# Side-chain changes in a nanobody against a DksA/TraR zinc finger protein

The nanobody covers a surface of helices and a neighboring loop, where many charged side chains surround a few hydrophobic ones. This surface belongs to a zinc finger DksA/TraR C4-type domain-containing protein from the Parcubacteria group.

Target sequence: MSHLSEKELQNLKEQLEKEAGEIESRAEVNKRSPEFGSDTETDFSEEADEAEEQSNQLGVQQALKERLADIELALDKMTRGEYGKCEKCGMDIEIEVLQINPESRLCKACKAV

Starting nanobody: EVQLVESGGGLVQPGGSLTLSCAASGFTFSLDGMAWYRQAPGKKRELVAGIGSFGSTVYMDSVKGRFTISRDNAKNSVYLQMNSLRAEDTAVYYCAALAWSPDIFEYWGQGTLVTVSS

Predicted starting complex, target first:
């Protein structure tokens, strides 16, 4: 039996679904409006700034993709009755960890390693 | 490199208020959960309040209704508004980034001391 009540599970499920929708919306905006033409009056250092910003954007997009995968995994675990168990040690993930990051896969002790 | 810098601690009378601030740098702040922990002398570190990247919050029972956590992603900052302070709230308060990925370690600030004394 889960250490989480049905109410707690429903709240976490709703939070996961909200987070997935917000991530998908952000990813779609980045795809459909990747660039709107840039007007710059000084170019000699602009290429370095654009490369750095583009590199930062790619890192954010990768993090969002990975987070969405963890959210989808968490939702799938809920359908199988496996949600809330640490993947490393099998113990229950603390409710406060799940309330902050509902897609968490590890308990506090295992994250510290 | 990730850096978390706490501020706003100090000495306050019982019943008083303080606002703690935590400025973050070196990571994608808007994607991480943030939290305040505290540790009083002789006690283990405990979660005081947490806030998810999309605004969900959690509080320990003894601070509910007195403390409010908030975040400002534009300033890469998280705040803890502490009202109706009591002597048992005396502790070093730590800001933490609670990574969602199993490959990312938690990050901690240096701590700021809050003393509630008459």
């Amino acid at each position: 039996m889960s250490h989480l009540s049905e109410k707690e599970l429903q709240n976490l499920k709703e939070q996961l679904e909200k987070e997935a929708g917000e991530i998908e919306s952000r990813a779609e905006v980045n795809k459909r409006s990747p660039e709107f033409g840039s007007d710059t009056e000084t170019d000699f250092s602009e290429e370095a700034d654009e490369a750095e910003e583009q590199s930062n954007q790619l890192g954010v997009q990768q993090a969002l993709k990975e987070r969405l995968a963890d959210i989808e995994l968490a939702l799938d675990k809920m359908t199988r009755g496996e949600y809330g168990k640490c993947e490393k040690c099998g113990m229950d993930i603390e409710i406060e960890v799940l309330q902050i990051n509902p897609e968490s896969r590890l308990c506090k002790a295992c994250k510290a390693v | 490199e990730v850096q978390l810098v706490e501020s706003g601690g100090g000495l306050v009378q019982p019943g008083g208020s303080l606002t703690l601030s935590c400025a973050a740098s070196g990571f994608t702040f808007s994607l991480d959960g943030m939290a305040w922990y505290r540790q009083a002398p002789g006690k283990k570190r405990e979660l005081v309040a947490g806030i998810g990247s999309f605004g969900s919050t959690v509080y320990m029972d003894s601070v509910k209704g007195r403390f409010t956590i908030s975040r400002d992603n534009a300033k890469n900052s998280v705040y803890l508004q502490m009202n109706s302070l009591r002597a048992e709230d005396t502790a070093v308060y730590y800001c933490a980034a609670l990574a969602w990925s199993p490959d990312i370690f938690e990050y901690w600030g240096q701590g700021t001391l809050v003393t509630v004394s008459s």

Numbering runs sequentially along each chain, without an antibody scheme. All structures and outcomes here come from computation, and none from measurement.

Initially, the nanobody's CDR2 rests F54 on target E19, E22 and I23, while CDR3 lays W100 across target E66, R67, D70, N101 and E103. Each mutant is compared with the reference, the best design so far, beginning with this one.

## W100R

This mutant is a poorer predicted binder. Tryptophan spans five target residues, whereas with arginine the nanobody cannot be placed reliably. The broad indole ring probably provides packing that a flexible, charged chain cannot replace. W100 stays.

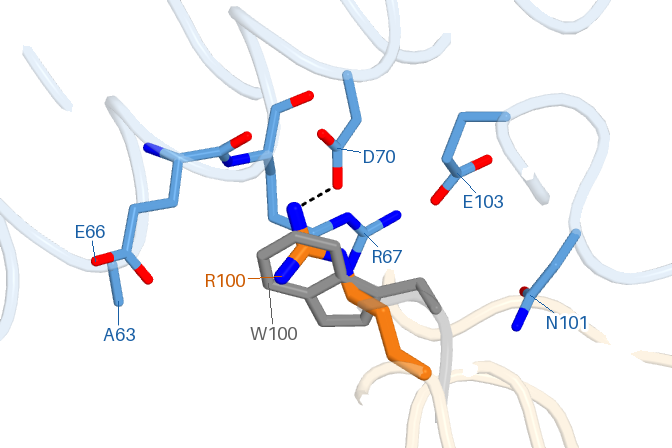
W100R near target E66, R67, D70, N101 and E103, with the old side chain in gray, the new one in orange and target residues in blue. Each close-up shows one of several predicted models, with close polar atoms joined by dashes; the discussion ignores those that don't recur across predictions.

## G52A

G52A is predicted to be neutral. The CDR2 glycine only grazes target I100, and alanine's methyl group settles against it. Elsewhere, binder P102 loses contact with target R105, perhaps offsetting the gain. The reference keeps glycine.

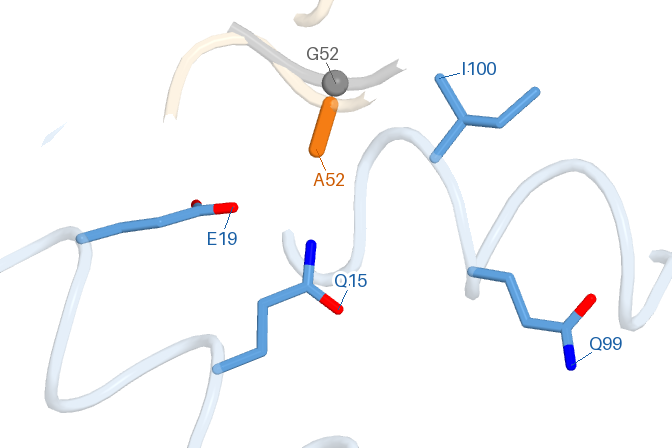
G52A beside target Q15, E19, Q99 and I100.

## A99S

Predicted affinity increases with A99S. Either CDR3 residue hydrogen-bonds to target K111 through its backbone, but in the mutant, binder S101 adds another backbone bond to that lysine. Serine may therefore help indirectly, by favoring a suitable loop shape. This mutant becomes the reference.

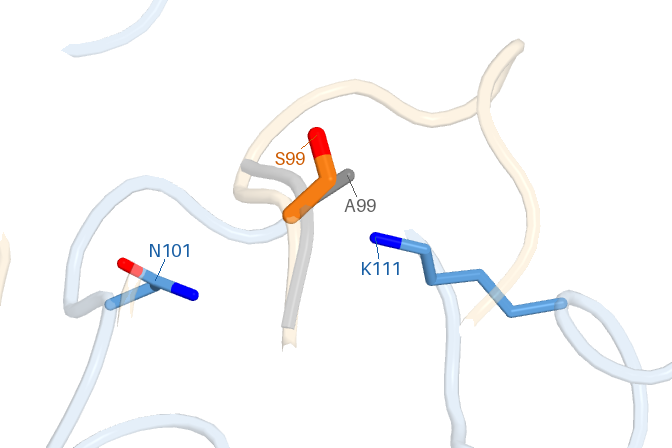
A99S with target N101 and K111.

## S53T

S53T leaves predicted affinity about the same. Serine and threonine both carry a hydroxyl, and both hydrogen-bond to target R67 from CDR2. The extra methyl appears to add little, so the change is not kept.

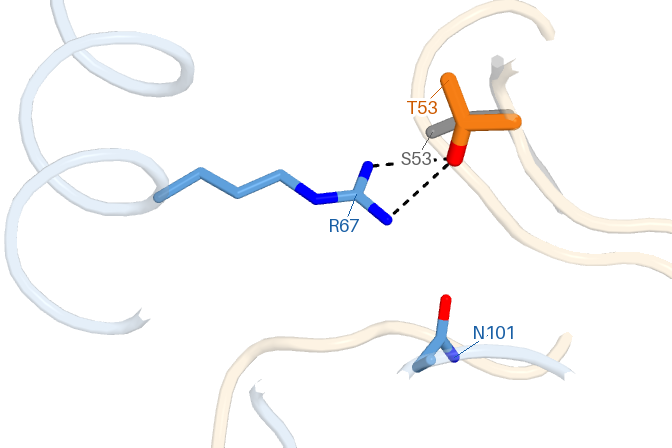
S53T next to target R67 and N101.

## S56T

This change is expected to have little effect on affinity. The CDR2 serine touches target Q15 and hydrogen-bonds to it. Threonine keeps the packing without the bond, suggesting that this bond contributes little. The reference is unchanged.

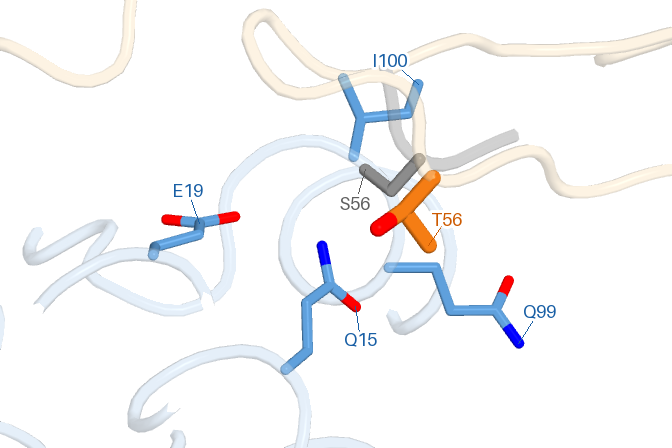
S56T near target Q15, E19, Q99 and I100.

## P102D

P102D is expected to reduce affinity. The CDR3 proline lies against target R105 and L106, while aspartate only brushes L106 and K111. Binder F54 gains contact with target L64, but binder V58 loses target I100, and binder W100 loses target D70 and N101. Proline's rigid ring may help seat the nearby tryptophan, and it is retained.

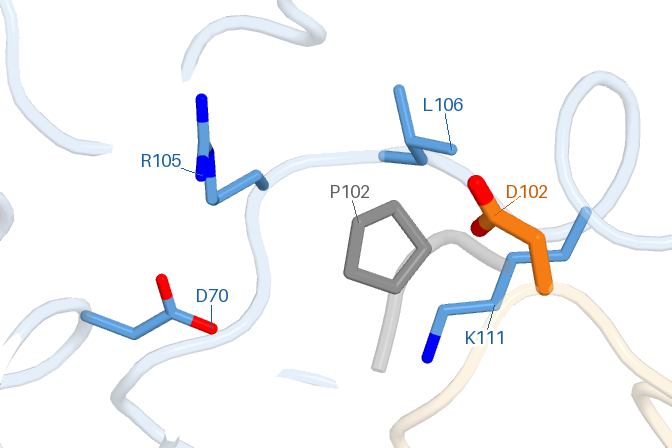
P102D with target D70, R105, L106 and K111.

## G50Y

The G50Y mutant is predicted to bind far more weakly. Glycine at this CDR2 position makes marginal contact with target I100, and tyrosine yields no dependable model of the complex. There is probably no room for the ring, so glycine stays.

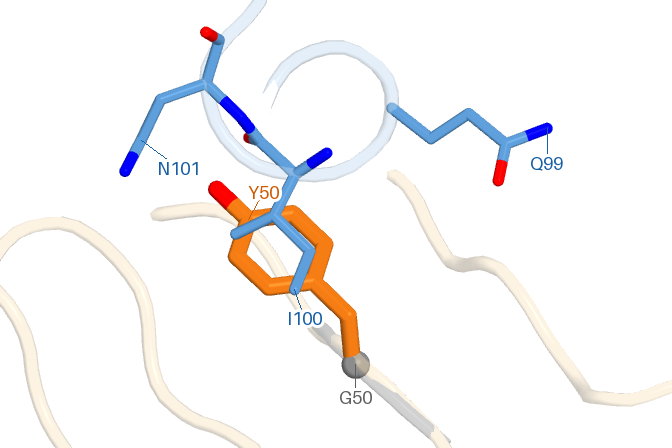
G50Y laid onto the earlier design's pose, near target Q99, I100 and N101.

## S56N

S56N is expected to enhance affinity. Asparagine preserves serine's packing and hydrogen bond with target Q15, and also bonds to the backbone of target Q99 and I100. Its amide reaches farther than the hydroxyl of serine or threonine and offers separate donor and acceptor groups, which plausibly explains the advantage. The reference now carries A99S+S56N.

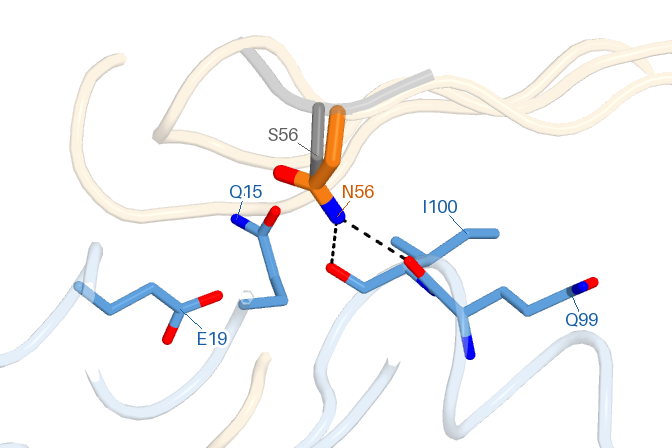
S56N among target Q15, E19, Q99 and I100.

## L31D+F105P

This double mutant is a better predicted binder. In CDR1, aspartate keeps the backbone hydrogen bond to target R67 but gives up leucine's contact with target L64. In CDR3, phenylalanine's packing against target A112 and V113 gives way to a glancing contact between proline and target K111.

These contacts do not explain the gain. A negative charge near the arginine or a stiffer CDR3 might help, but neither change is tested alone. Both enter the reference.

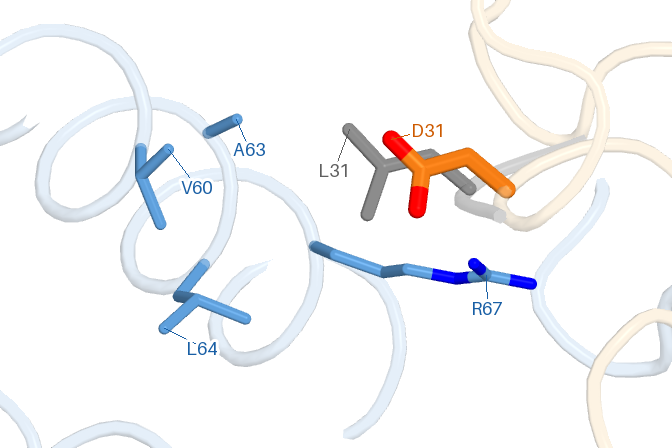
L31D beside target V60, A63, L64 and R67.

## E106K

Predicted affinity decreases sharply with E106K. The CDR3 glutamate rests against target K108 and forms a salt bridge with it; with lysine, no reliable binding arrangement emerges. Turning attraction into repulsion is the likely cause, and E106 remains.

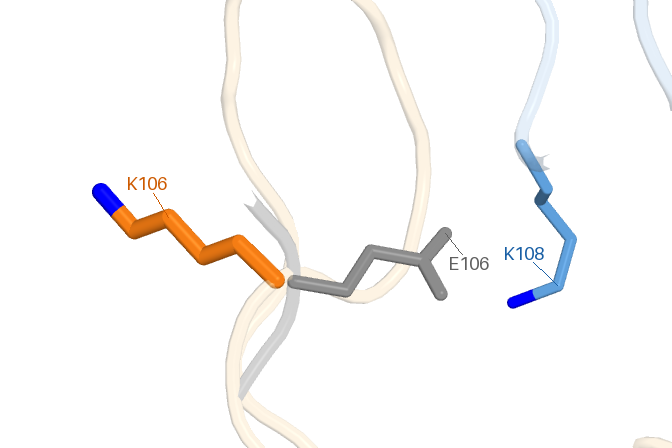
E106K laid onto the earlier design's pose, with target K108.

## W100R on the current reference

Here W100R is predicted to be strongly deleterious. Arginine forms salt bridges with target D70 and E103, but of tryptophan's five packing partners it keeps only R67 and N101, and it brings a positive charge close to R67. Binder D31 also loses its bond to target R67, and binder P102 its contact with target R105. The salt bridges apparently cannot repay these costs, so tryptophan stays.

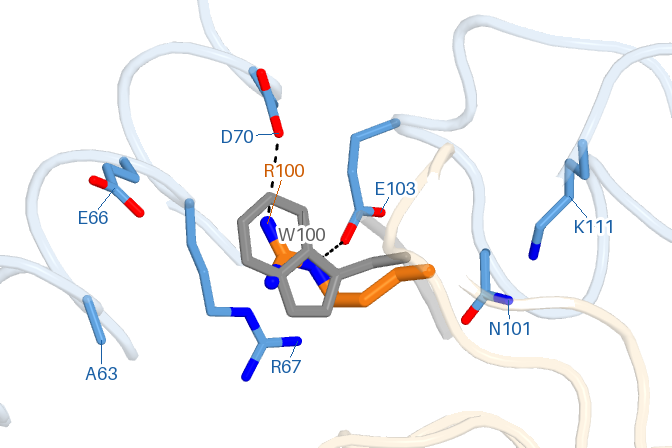
W100R among target E66, R67, D70, N101 and E103.

## F54L+P102D

This pair makes a much poorer predicted binder and is discarded. In the reference, F54 covers target E19, E22, I23, R26 and R67, and P102 meets target R105 and L106. The mutant's placement is too uncertain to assign contacts. P102D is already unfavorable alone on an earlier reference, so the smaller leucine's share of the loss is unclear.

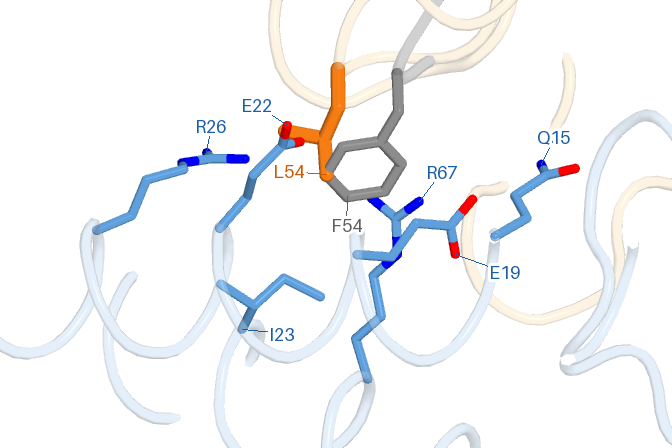
F54L with target E19, E22, I23, R26 and R67.

## G52E

G52E is expected to reduce affinity greatly. Glycine sits just within reach of target I100, while the glutamate mutant has no trustworthy docked structure. Since alanine is tolerated, the longer chain probably exceeds the available space, and its charge may suit the isoleucine poorly. Glycine is kept.

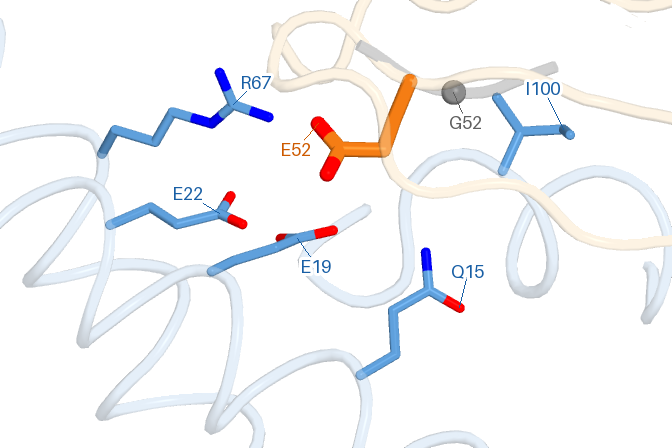
G52E near target Q15, E19, E22, R67 and I100.

## F54E

This mutant is predicted to bind much more weakly and is set aside. The nanobody adopts a different pose, in which glutamate forms a salt bridge with target K18 in place of phenylalanine's broad packing. The original patch likely suits a ring that can lie on target I23 and the carbon stems of nearby charged residues, whereas target E19 and E22 would repel an acid.

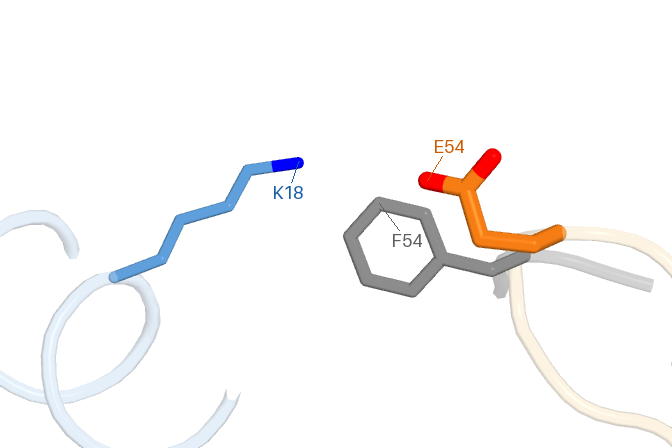
F54E with target K18, showing the old binder laid onto the new pose.

## G52I

Predicted affinity decreases steeply with G52I. Isoleucine presses on target Q15 and I100, where glycine hardly reaches the latter, and the nanobody shifts. Binder D32 gains a salt bridge to target R67, binder A35 meets target I100, and binder Y37 trades its bond with target K108 for one to the backbone of target E96. Binder D31 loses its bond to target R67, and binder L47 its packing against target E96.

As with glutamate, bulk here seems to displace the binder, and the change is dropped.

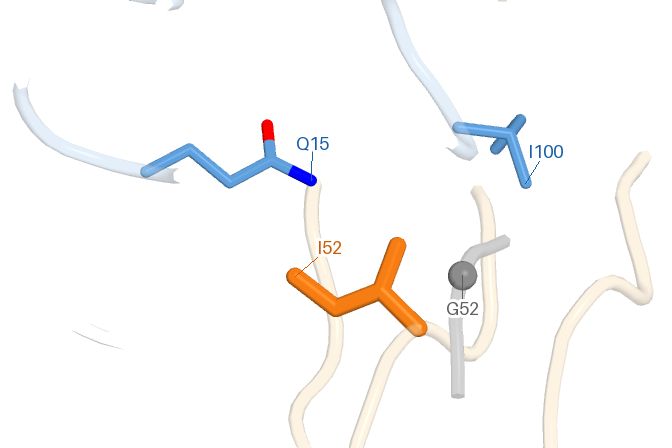
G52I beside target Q15 and I100.

## G33H

G33H is predicted to be highly deleterious. This CDR1 glycine lightly contacts target I100 and N101, and histidine leaves the complex without a credible pose. The ring may crowd the interface, or the loop may need glycine's backbone freedom. The reference stands.

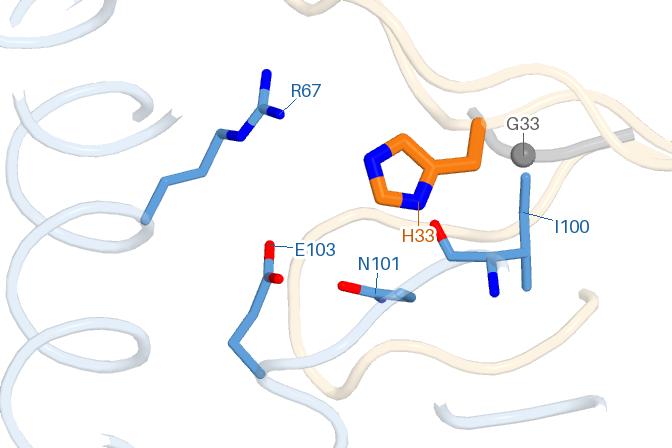
G33H near target R67, I100, N101 and E103.

## P102D+P105E

This combination is a far poorer predicted binder. Aspartate keeps proline's contacts with target R105 and L106 this time, but sits near the like charge of target D70. Glutamate at binder position 105 only skims target K111 and A112, much as proline skims K111. Binder L98 gains packing against target I100, while binder W100 loses target D70, N101 and E103.

The disturbed tryptophan echoes P102D alone, although the two changes cannot be separated here. Neither is kept.

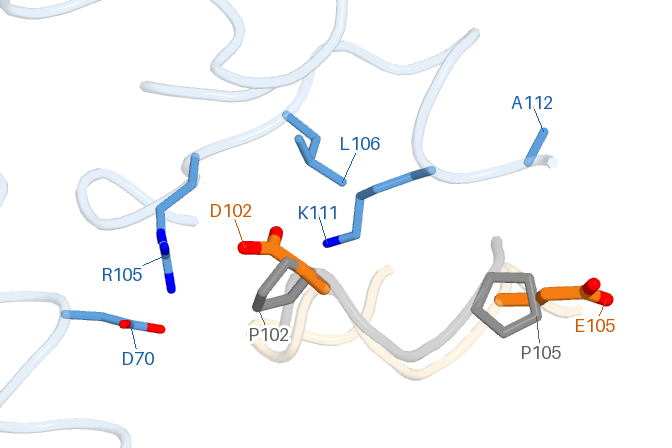
P102D+P105E with target D70, R105, L106, K111 and A112.

## I104L

I104L is predicted to be neutral. Both residues hydrogen-bond to target K111 through the CDR3 backbone, which probably makes the choice between these similar side chains unimportant. Isoleucine remains.

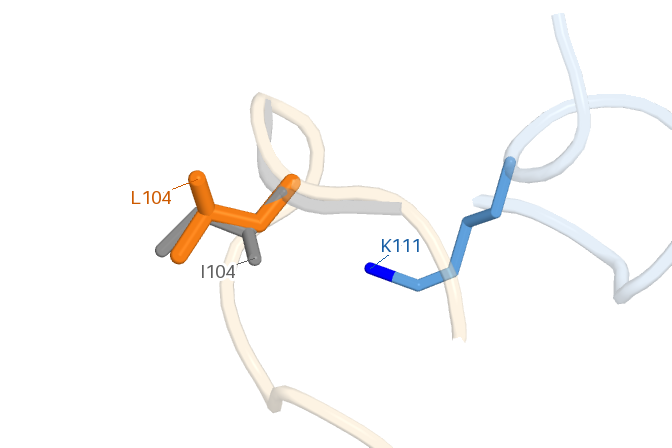
I104L next to target K111.

## L31D+S56N+A99S+F105P

The best design overall carries these four changes. It is predicted to bind far more tightly than the start, with a confidently modelled interface.

Final nanobody: EVQLVESGGGLVQPGGSLTLSCAASGFTFSDDGMAWYRQAPGKKRELVAGIGSFGNTVYMDSVKGRFTISRDNAKNSVYLQMNSLRAEDTAVYYCAALSWSPDIPEYWGQGTLVTVSS

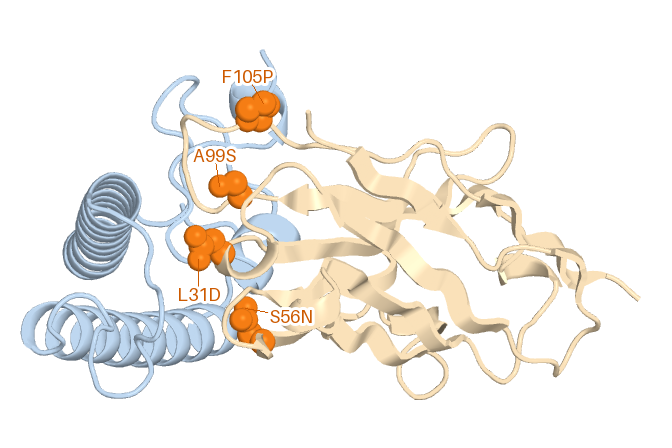
The whole final complex, with the target in pale blue, the binder in pale orange and side chains that differ from the start as orange spheres.

## What this target wants from a binder

The predictions favor two aromatic anchors on the binder: F54 on the helical patch around target I23, and W100 across target R67, D70 and N101. Proline at binder position 102 appears to support the tryptophan.

Around these anchors, they favor an amide at binder position 56 to reach the backbone of target Q99 and I100, a small hydroxyl residue at 53 for target R67, and an acid at 106 for target K108. Serine is preferred at binder position 99, where the CDR3 backbone engages target K111. Binder D31 and P105 are supported only as a pair.

The models disfavor large side chains at binder positions 33, 50 and 52, all close to target I100, although alanine fits at 52. They also argue against aspartate at 102, lysine at 106, and charged replacements for either aromatic anchor, even when these form new salt bridges.